Designing a nanobody against RlpA

The target is the probable endolytic peptidoglycan transglycosylase RlpA, from the Bacteroidota/Chlorobiota group.

Target sequence: MESYSYFPKSFTGKASYYGDQFESRRTANGEIFQQRKLTAAHRDLPFGTMLKVRNLKNQKEVIVRVNDRGPFVAGRVLDLSRSAAEQIGMLRDGVADVEIEILGQE

Starting nanobody, numbered sequentially: QVQLQESGGGLVQAGGSLRLSCAGSGRLSNFEVVAWFRQAPGKEREFVSSIDMSDGSPVYRDSVKGRFTIARDNAANAVYLQMNSLKPEDTAVYYCAAGSSGKSLDYWGQGTQVTVSS

Co-folded model of the target and the binder:
């Protein structure tokens, strides 16, 4: 039968960040996207999931809330708001290898 | 402006199979990604599968792995979703979508109904 588990889950993959054309568009959970807020897109995680995202190149971290869906290509696991991407020092690179830890729901 | 059109939906008994097709008015291989989504009444539209149009690499929602297969046929200008071992919970309108980046799916089809009866 259906069961559930409560254990920390982490995974790795590539993260990118939103282009400015998405500013003020509605996200998949119905919010208005703002580059200044610490949010992320994930294909399947429930909206409101809190993630700790660590850039593996420089070890900088940010905590983001899932409010959108995507990205939809193999190997890419997360899209960050520009503010979140800036906080982990990935703006220049455009794409970063990250470790993502699920912290819970907001 | 590419228009996408799904086909292959219908009514099928649990355990059965259907093959969905996504055709485009322009070349699908010009997109970075083609994906399938589904939406049941009263539920959030959810990701089902995607295919990287450059190398054919697929991604699947966990609940469909091993049952669904996404494939492309660039010569036929089509992307297919083979759905096997169908369950009533697979009942939904299925949408094909495409985007020029792995983030943005700017083109959407009208959807095709899949109904799986017990």
């Amino acid at each position: 039968m259906e069961s559930y588990s409560y254990f920390p889950k982490s995974f790795t993959g590539k993260a990118s960040y939103y282009g400015d054309q998405f500013e003020s568009r509605r996200t998949a959970n119905g919010e208005i996207f703002q580059q200044r807020k610490l949010t992320a897109a994930h294909r399947d995680l429930p909206f409101g999931t809190m993630l700790k995202v660590r850039n593996l190149k420089n070890q900088k971290e940010v905590i983001v809330r899932v409010n959108d869906r995507g990205p939809f290509v193999a190997g890419r696991v997360l899209d960050l708001s520009r503010s979140a991407a800036e906080q982990i020092g990935m703006l220049r690179d455009g794409v970063a290898d990250v470790e993502i830890e699920i912290l819970g729901q907001e | 402006q590419v228009q996408l059109q799904e086909s292959g939906g219908g009514l099928v008994q649990a355990g059965g199979s259907l093959r969905l097709s996504c055709a485009g008015s322009g070349r699908l291989s010009n997109f970075e990604v083609v994906a399938w989504f589904r939406q049941a009444p009263g539920k959030e539209r959810e990701f089902v599968s995607s295919i990287d149009m450059s190398d054919g690499s697929p991604v699947y929602r966990d609940s469909v792995k091993g049952r669904f297969t996404i494939a492309r046929d660039n010569a036929a200008n089509a992307v297919y979703l083979q759905m096997n071992s169908l369950k009533p919970e697979d009942t939904a309108v299925y949408y094909c979508a495409a985007g020029s980046s792995g983030k943005s799916l700017d083109y959407w089809g009208q959807g095709t109904q899949v109904t799986v009866s017990s």

Nothing here is measured; all structures and effects on binding are computed predictions.

Problem: In the nanobody's CDR3, Lys103 rests against the target's Tyr18, Phe22 and Asp79. What does swapping lysine 103 to methionine do?

Solution: The swap is predicted to be tolerated, without gain, and is not kept. Methionine touches the same residues, suggesting that lysine's charge adds little here.

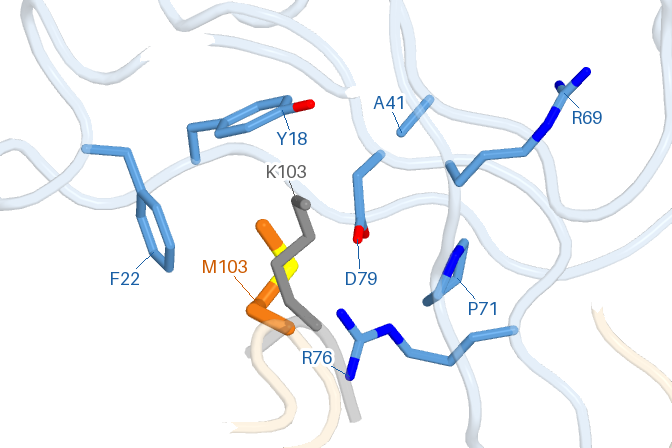
Lysine 103 to methionine, with the old side chain gray, the new one orange, and target residues, including Tyr18, Phe22 and Asp79, blue. Only one of the repeated predictions is pictured each time, with dashes for its possible hydrogen bonds; some don't hold up in repeat predictions, and the text doesn't count them.

Problem: Ser50 in CDR2 touches the target's Phe72 and hydrogen-bonds to its backbone. How does serine 50 to methionine fare?

Solution: The predicted effect is negative. The nanobody can no longer be placed reliably, perhaps because methionine lacks the hydroxyl and needs more room.

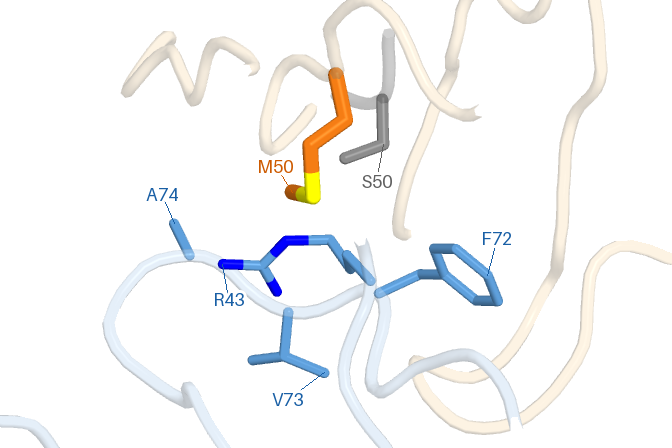
Serine 50 to methionine, near the target's Arg43 and Phe72.

Problem: Val33 in CDR1 contacts the target's Phe72, and Gly102 in CDR3 shares a backbone hydrogen bond with it. What follows from valine 33 to leucine plus glycine 102 to phenylalanine?

Solution: This is a predicted loss, and the binding mode becomes uncertain. Either larger side chain could crowd Phe72.

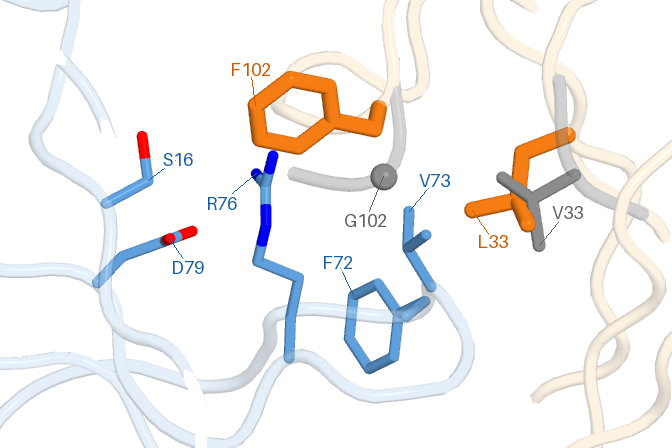
Valine 33 to leucine and glycine 102 to phenylalanine, with the target's Phe72, Val73 and Arg76.

Problem: The nanobody's Ser50 and Gly102 both hydrogen-bond to the backbone of the target's Phe72. What about serine 50 to lysine with glycine 102 to tyrosine?

Solution: The pair is predicted to be severely damaging. No dependable complex emerges, possibly because the added bulk disrupts those bonds.

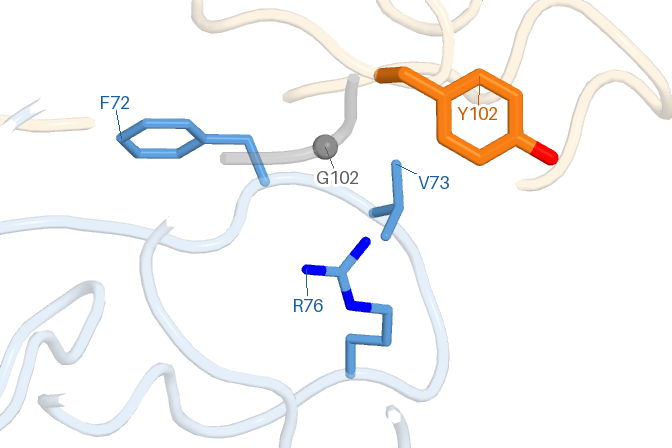
Glycine 102 to tyrosine, overlaid on the earlier pose beside the target's Phe72, Val73 and Arg76.

Problem: Val59 in CDR2 meets the target's Arg43 and Ala74, and Ser104 in CDR3 meets its Phe22. What comes of valine 59 to tryptophan with serine 104 to isoleucine?

Solution: A large predicted loss follows, with no clear docking position. Tryptophan may be too big for its site, though this step cannot separate the swaps.

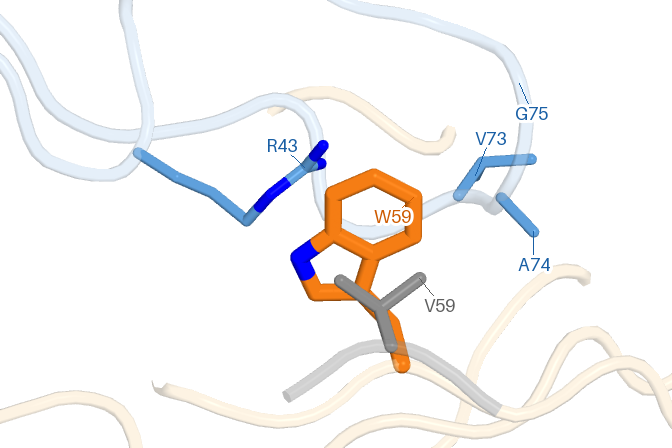
Valine 59 to tryptophan, by the target's Arg43, Val73 and Ala74.

Problem: Ser57 in CDR2 only grazes the target's Ala74, while the nanobody's Ser104 touches the target's Phe22. How do serine 57 to arginine and serine 104 to threonine fare?

Solution: The predicted effect is neutral, so the starting design stays. Arginine lies against Ala74 and threonine against Phe22, but the nanobody's Ser50 loses its packing against the target's Phe72. These changes may cancel out.

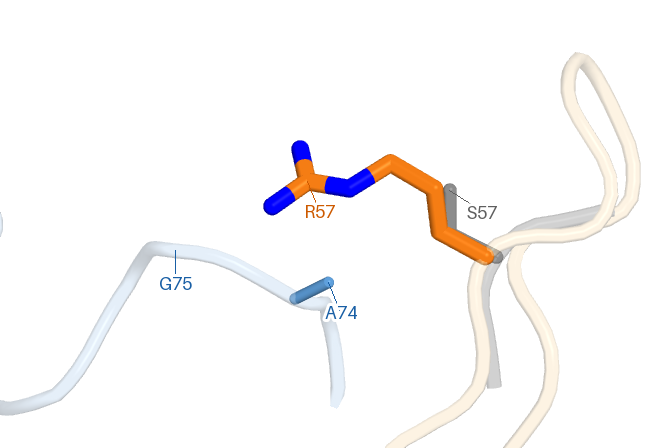
Serine 57 to arginine, beside the target's Ala74 and Gly75.

Problem: Glu32 in CDR1 leans on the target's Val73. What does glutamate 32 to lysine do?

Solution: It is predicted to be advantageous, and Lys32 joins the best design so far. Lysine only brushes Val73, so contacts do not explain the gain. Long-range electrostatics might contribute.

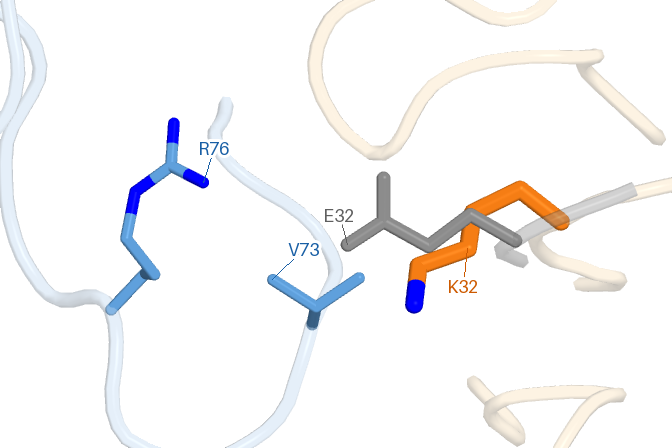
Glutamate 32 to lysine, near the target's Val73 and Arg76.

Problem: The nanobody's Ser50 bonds to the target's Phe72, and its Val59 now touches the target's Arg43, Val73 and Ala74. What happens with serine 50 to tyrosine and valine 59 to leucine?

Solution: The predicted effect is strongly negative, leaving no trustworthy arrangement. A ring probably fits poorly in serine's place, and leucine may add to the problem.

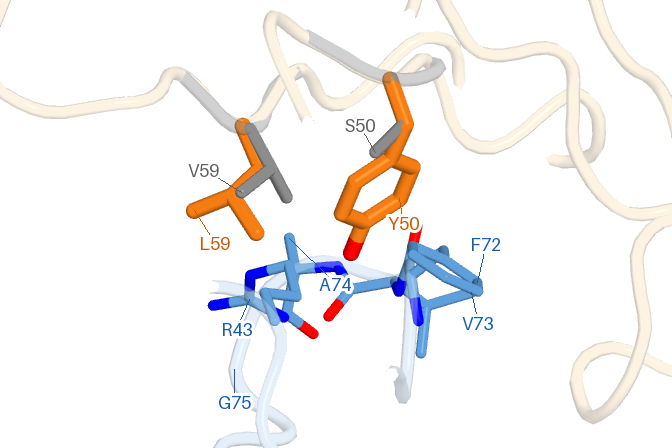
Serine 50 to tyrosine and valine 59 to leucine, overlaid on the earlier pose with the target's Arg43, Phe72 and Ala74.

Problem: In the best design so far, Lys103 touches the target's Tyr18, Phe22 and Asp79 and forms a salt bridge with its Asp68. The nanobody's Ser104 has no steady partner. What about lysine 103 to serine with serine 104 to isoleucine?

Solution: This is a predicted gain, and both swaps are carried forward. Ser103 hydrogen-bonds to the target's Arg76 and Asp79, while Ile104 lies against its Phe22. The pair plausibly divides the work, with a hydroxyl for the charged groups and a hydrocarbon for the ring.

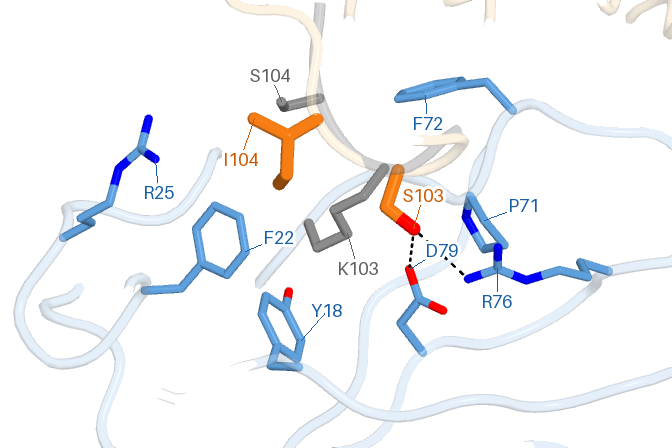
Lysine 103 to serine and serine 104 to isoleucine, among the target's Phe22, Arg76 and Asp79.

Problem: The nanobody's Ser50 and Gly102 still hold the backbone of the target's Phe72. What results from serine 50 to leucine with glycine 102 to histidine?

Solution: The predicted loss is large, and the placement becomes doubtful. Leucine cannot replace serine's hydrogen bond, and histidine may keep the backbones apart.

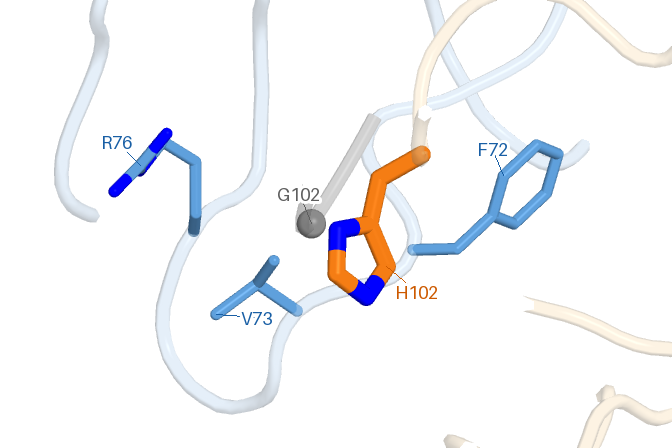
Glycine 102 to histidine, with the target's Phe72, Val73 and Arg76.

Problem: Serine 50 to glycine removes a nanobody side chain that touches and bonds to the target's Phe72. What is the effect?

Solution: It is predicted to be very damaging, with no convincing bound position. Glycine cannot crowd anything, so small size seems insufficient. The hydroxyl probably matters, although added flexibility could also hurt.

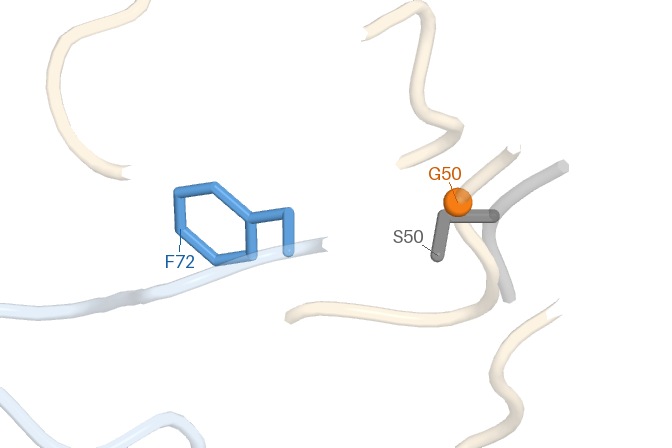
Serine 50 to glycine, beside the target's Phe72.

Problem: The nanobody's Val59 sits against the target's Arg43, Val73 and Ala74. How does valine 59 to proline fare?

Solution: The predicted effect is negative. Proline keeps the same partners, so contacts offer no explanation. Its constrained backbone may suit this part of CDR2 poorly.

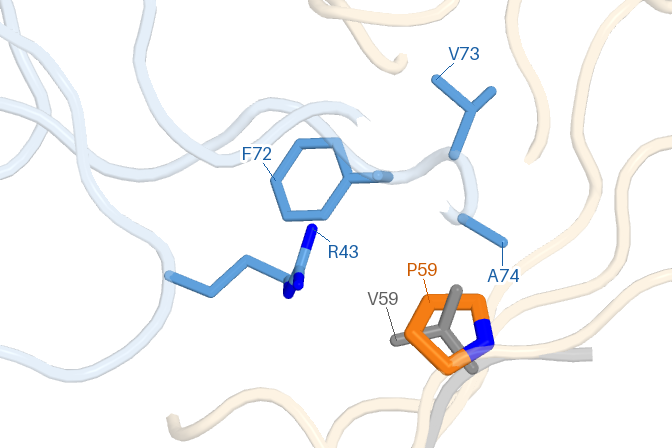
Valine 59 to proline, with the target's Arg43, Val73 and Ala74.

Problem: This step changes that same valine along with Leu105 in CDR3, which touches the target's Phe72. What do valine 59 to tryptophan and leucine 105 to isoleucine do?

Solution: They bring a large predicted loss and an unsettled binding mode. Both designs carrying Trp59 fare badly, which casts suspicion on its bulk, though neither isolates it.

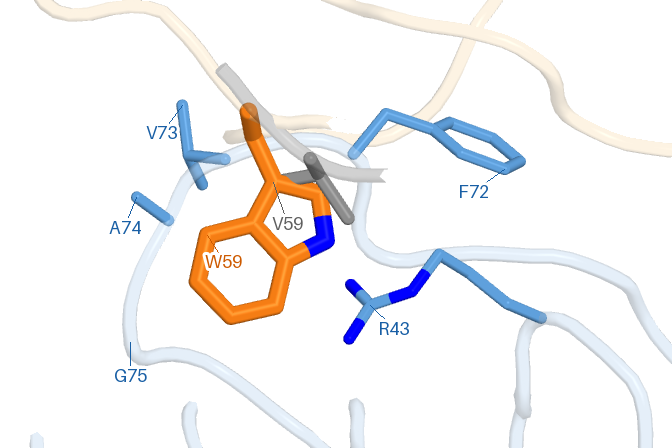
Valine 59 to tryptophan, near the target's Arg43, Phe72 and Ala74.

Problem: The nanobody's Ile104 rests on the target's Phe22. What does isoleucine 104 to valine change?

Solution: The swap is predicted to be tolerated, with no advantage, so isoleucine stays. Valine still reaches Phe22, suggesting that either branched hydrocarbon serves.

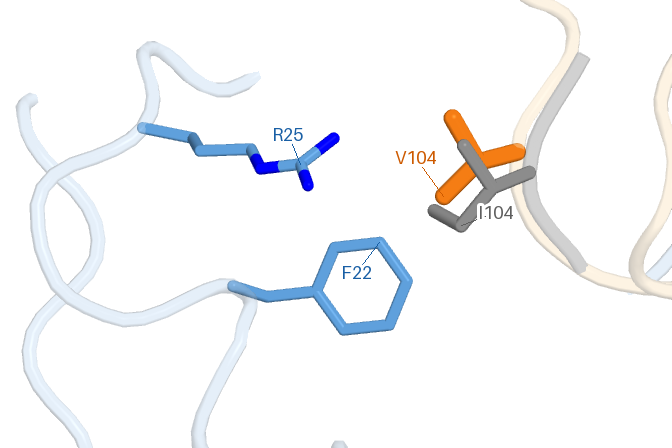
Isoleucine 104 to valine, by the target's Phe22 and Arg25.

Problem: The nanobody's Lys32 skims the target's Val73, and its Ser103 bonds to the target's Arg76 and Asp79. What about lysine 32 to asparagine with serine 103 to alanine?

Solution: Together they are predicted to be highly damaging, and the complex is poorly defined. Alanine cannot make serine's side-chain hydrogen bonds, a likely cost, but losing lysine may also count.

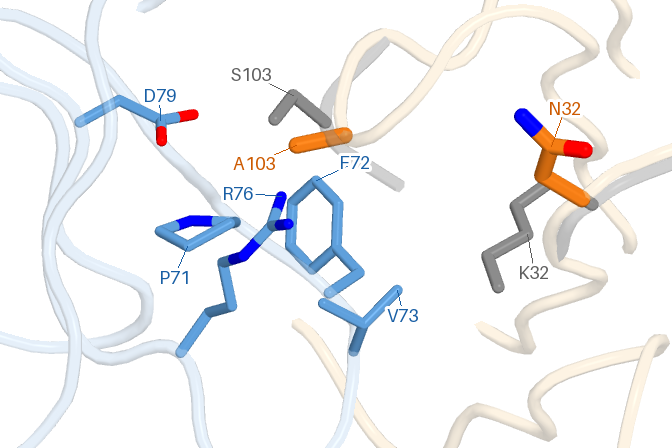
Lysine 32 to asparagine and serine 103 to alanine, with the target's Val73, Arg76 and Asp79.

Problem: Starting from those same contacts, how does the nanobody respond to lysine 32 to isoleucine with serine 103 to lysine?

Solution: The predicted effect is strongly negative. Ile32 hardly reaches the target's Val73. Lys103 hydrogen-bonds to the target's Tyr18, touches that ring and Phe22, and forms salt bridges with Asp68 and Asp79. However, the bond to the target's Arg76 is gone, as is a salt bridge from the nanobody's Asp106 to the target's Arg25. These losses, or the removal of Lys32, may outweigh the new contacts.

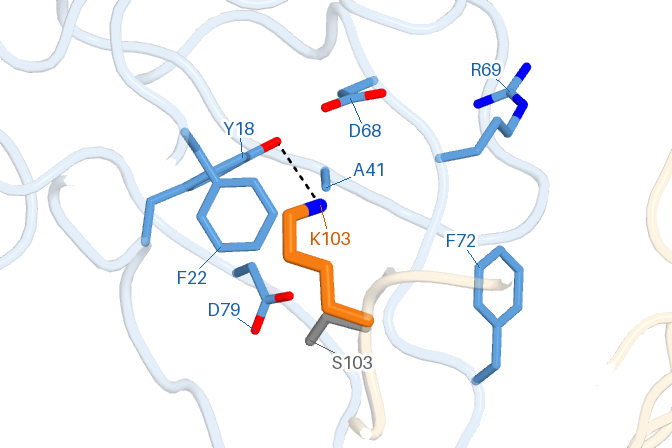
Serine 103 to lysine, among the target's Tyr18, Phe22, Asp68 and Asp79.

Problem: The nanobody's Val33 touches the target's Phe72, and its Val59 touches the target's Arg43, Val73 and Ala74. What follows from valine 33 to isoleucine with valine 59 to asparagine?

Solution: There is a large predicted loss, with no reliable fit. Isoleucine may crowd Phe72, or polar asparagine may suit the nonpolar Val73 and Ala74 poorly.

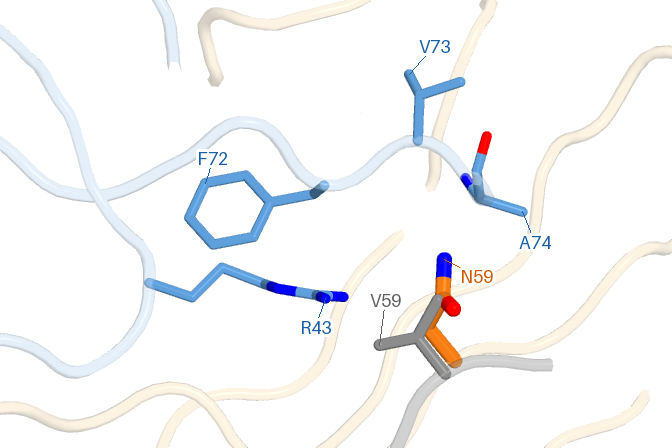
Valine 59 to asparagine, near the target's Arg43, Val73 and Ala74.

Problem: Neither Val34 in CDR1 nor Ser100 in CDR3 steadily touches the target. What do valine 34 to methionine and serine 100 to tyrosine do?

Solution: The pair is predicted to be advantageous and is kept. Neither new residue makes a steady target contact, so the gain is unexplained. One or both might support the shape of the binding loops.

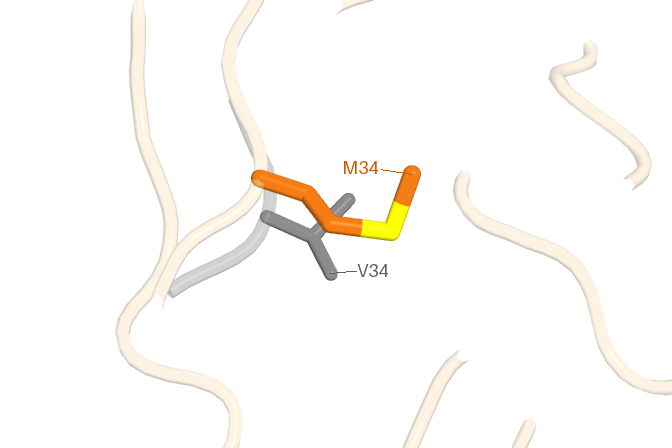
Valine 34 to methionine, with no target residue close enough to draw.

The best design overall carries Lys32, Met34, Tyr100, Ser103 and Ile104. It shows a large predicted gain over the start, with moderate confidence in its modelled interface.

Final sequence: QVQLQESGGGLVQAGGSLRLSCAGSGRLSNFKVMAWFRQAPGKEREFVSSIDMSDGSPVYRDSVKGRFTIARDNAANAVYLQMNSLKPEDTAVYYCAAGYSGSILDYWGQGTQVTVSS

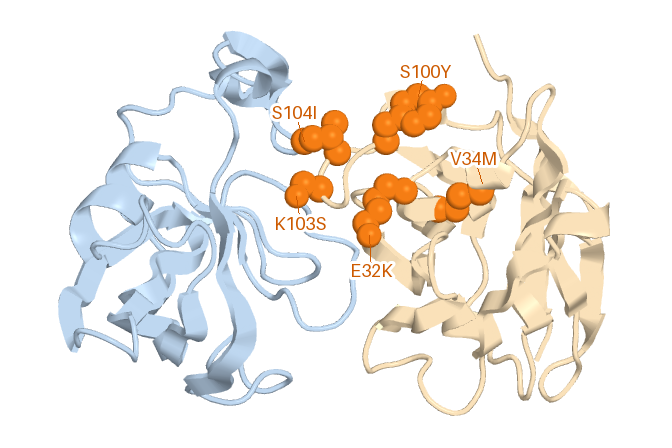
The final complex, with the target pale blue, the nanobody pale orange, and side chains that differ from the start as orange spheres.

The predictions favor a binder that surrounds the target's Phe72 with Val33, Leu105 and the framework residues Phe37 and Phe47, while holding its backbone through Ser50 and Gly102. In the binder's CDR3, they favor serine at 103 for the target's Arg76 and Asp79, together with isoleucine or valine at 104 for the target's Phe22. Valine at binder position 59 suits the target's Arg43, Val73 and Ala74. Modelled salt bridges join the binder's Glu44, Arg61 and Asp106 to the target's Arg69, Asp44 and Arg25, respectively.

The predictions also favor the binder's Lys32 and its pairing of Met34 with Tyr100, despite little direct contact. They argue against replacing Ser50 with anything tried, larger or smaller, and against proline at 59. Less certainly, since these swaps come only in pairs, they discourage added bulk at 33, 59 or 102 and asparagine at 59.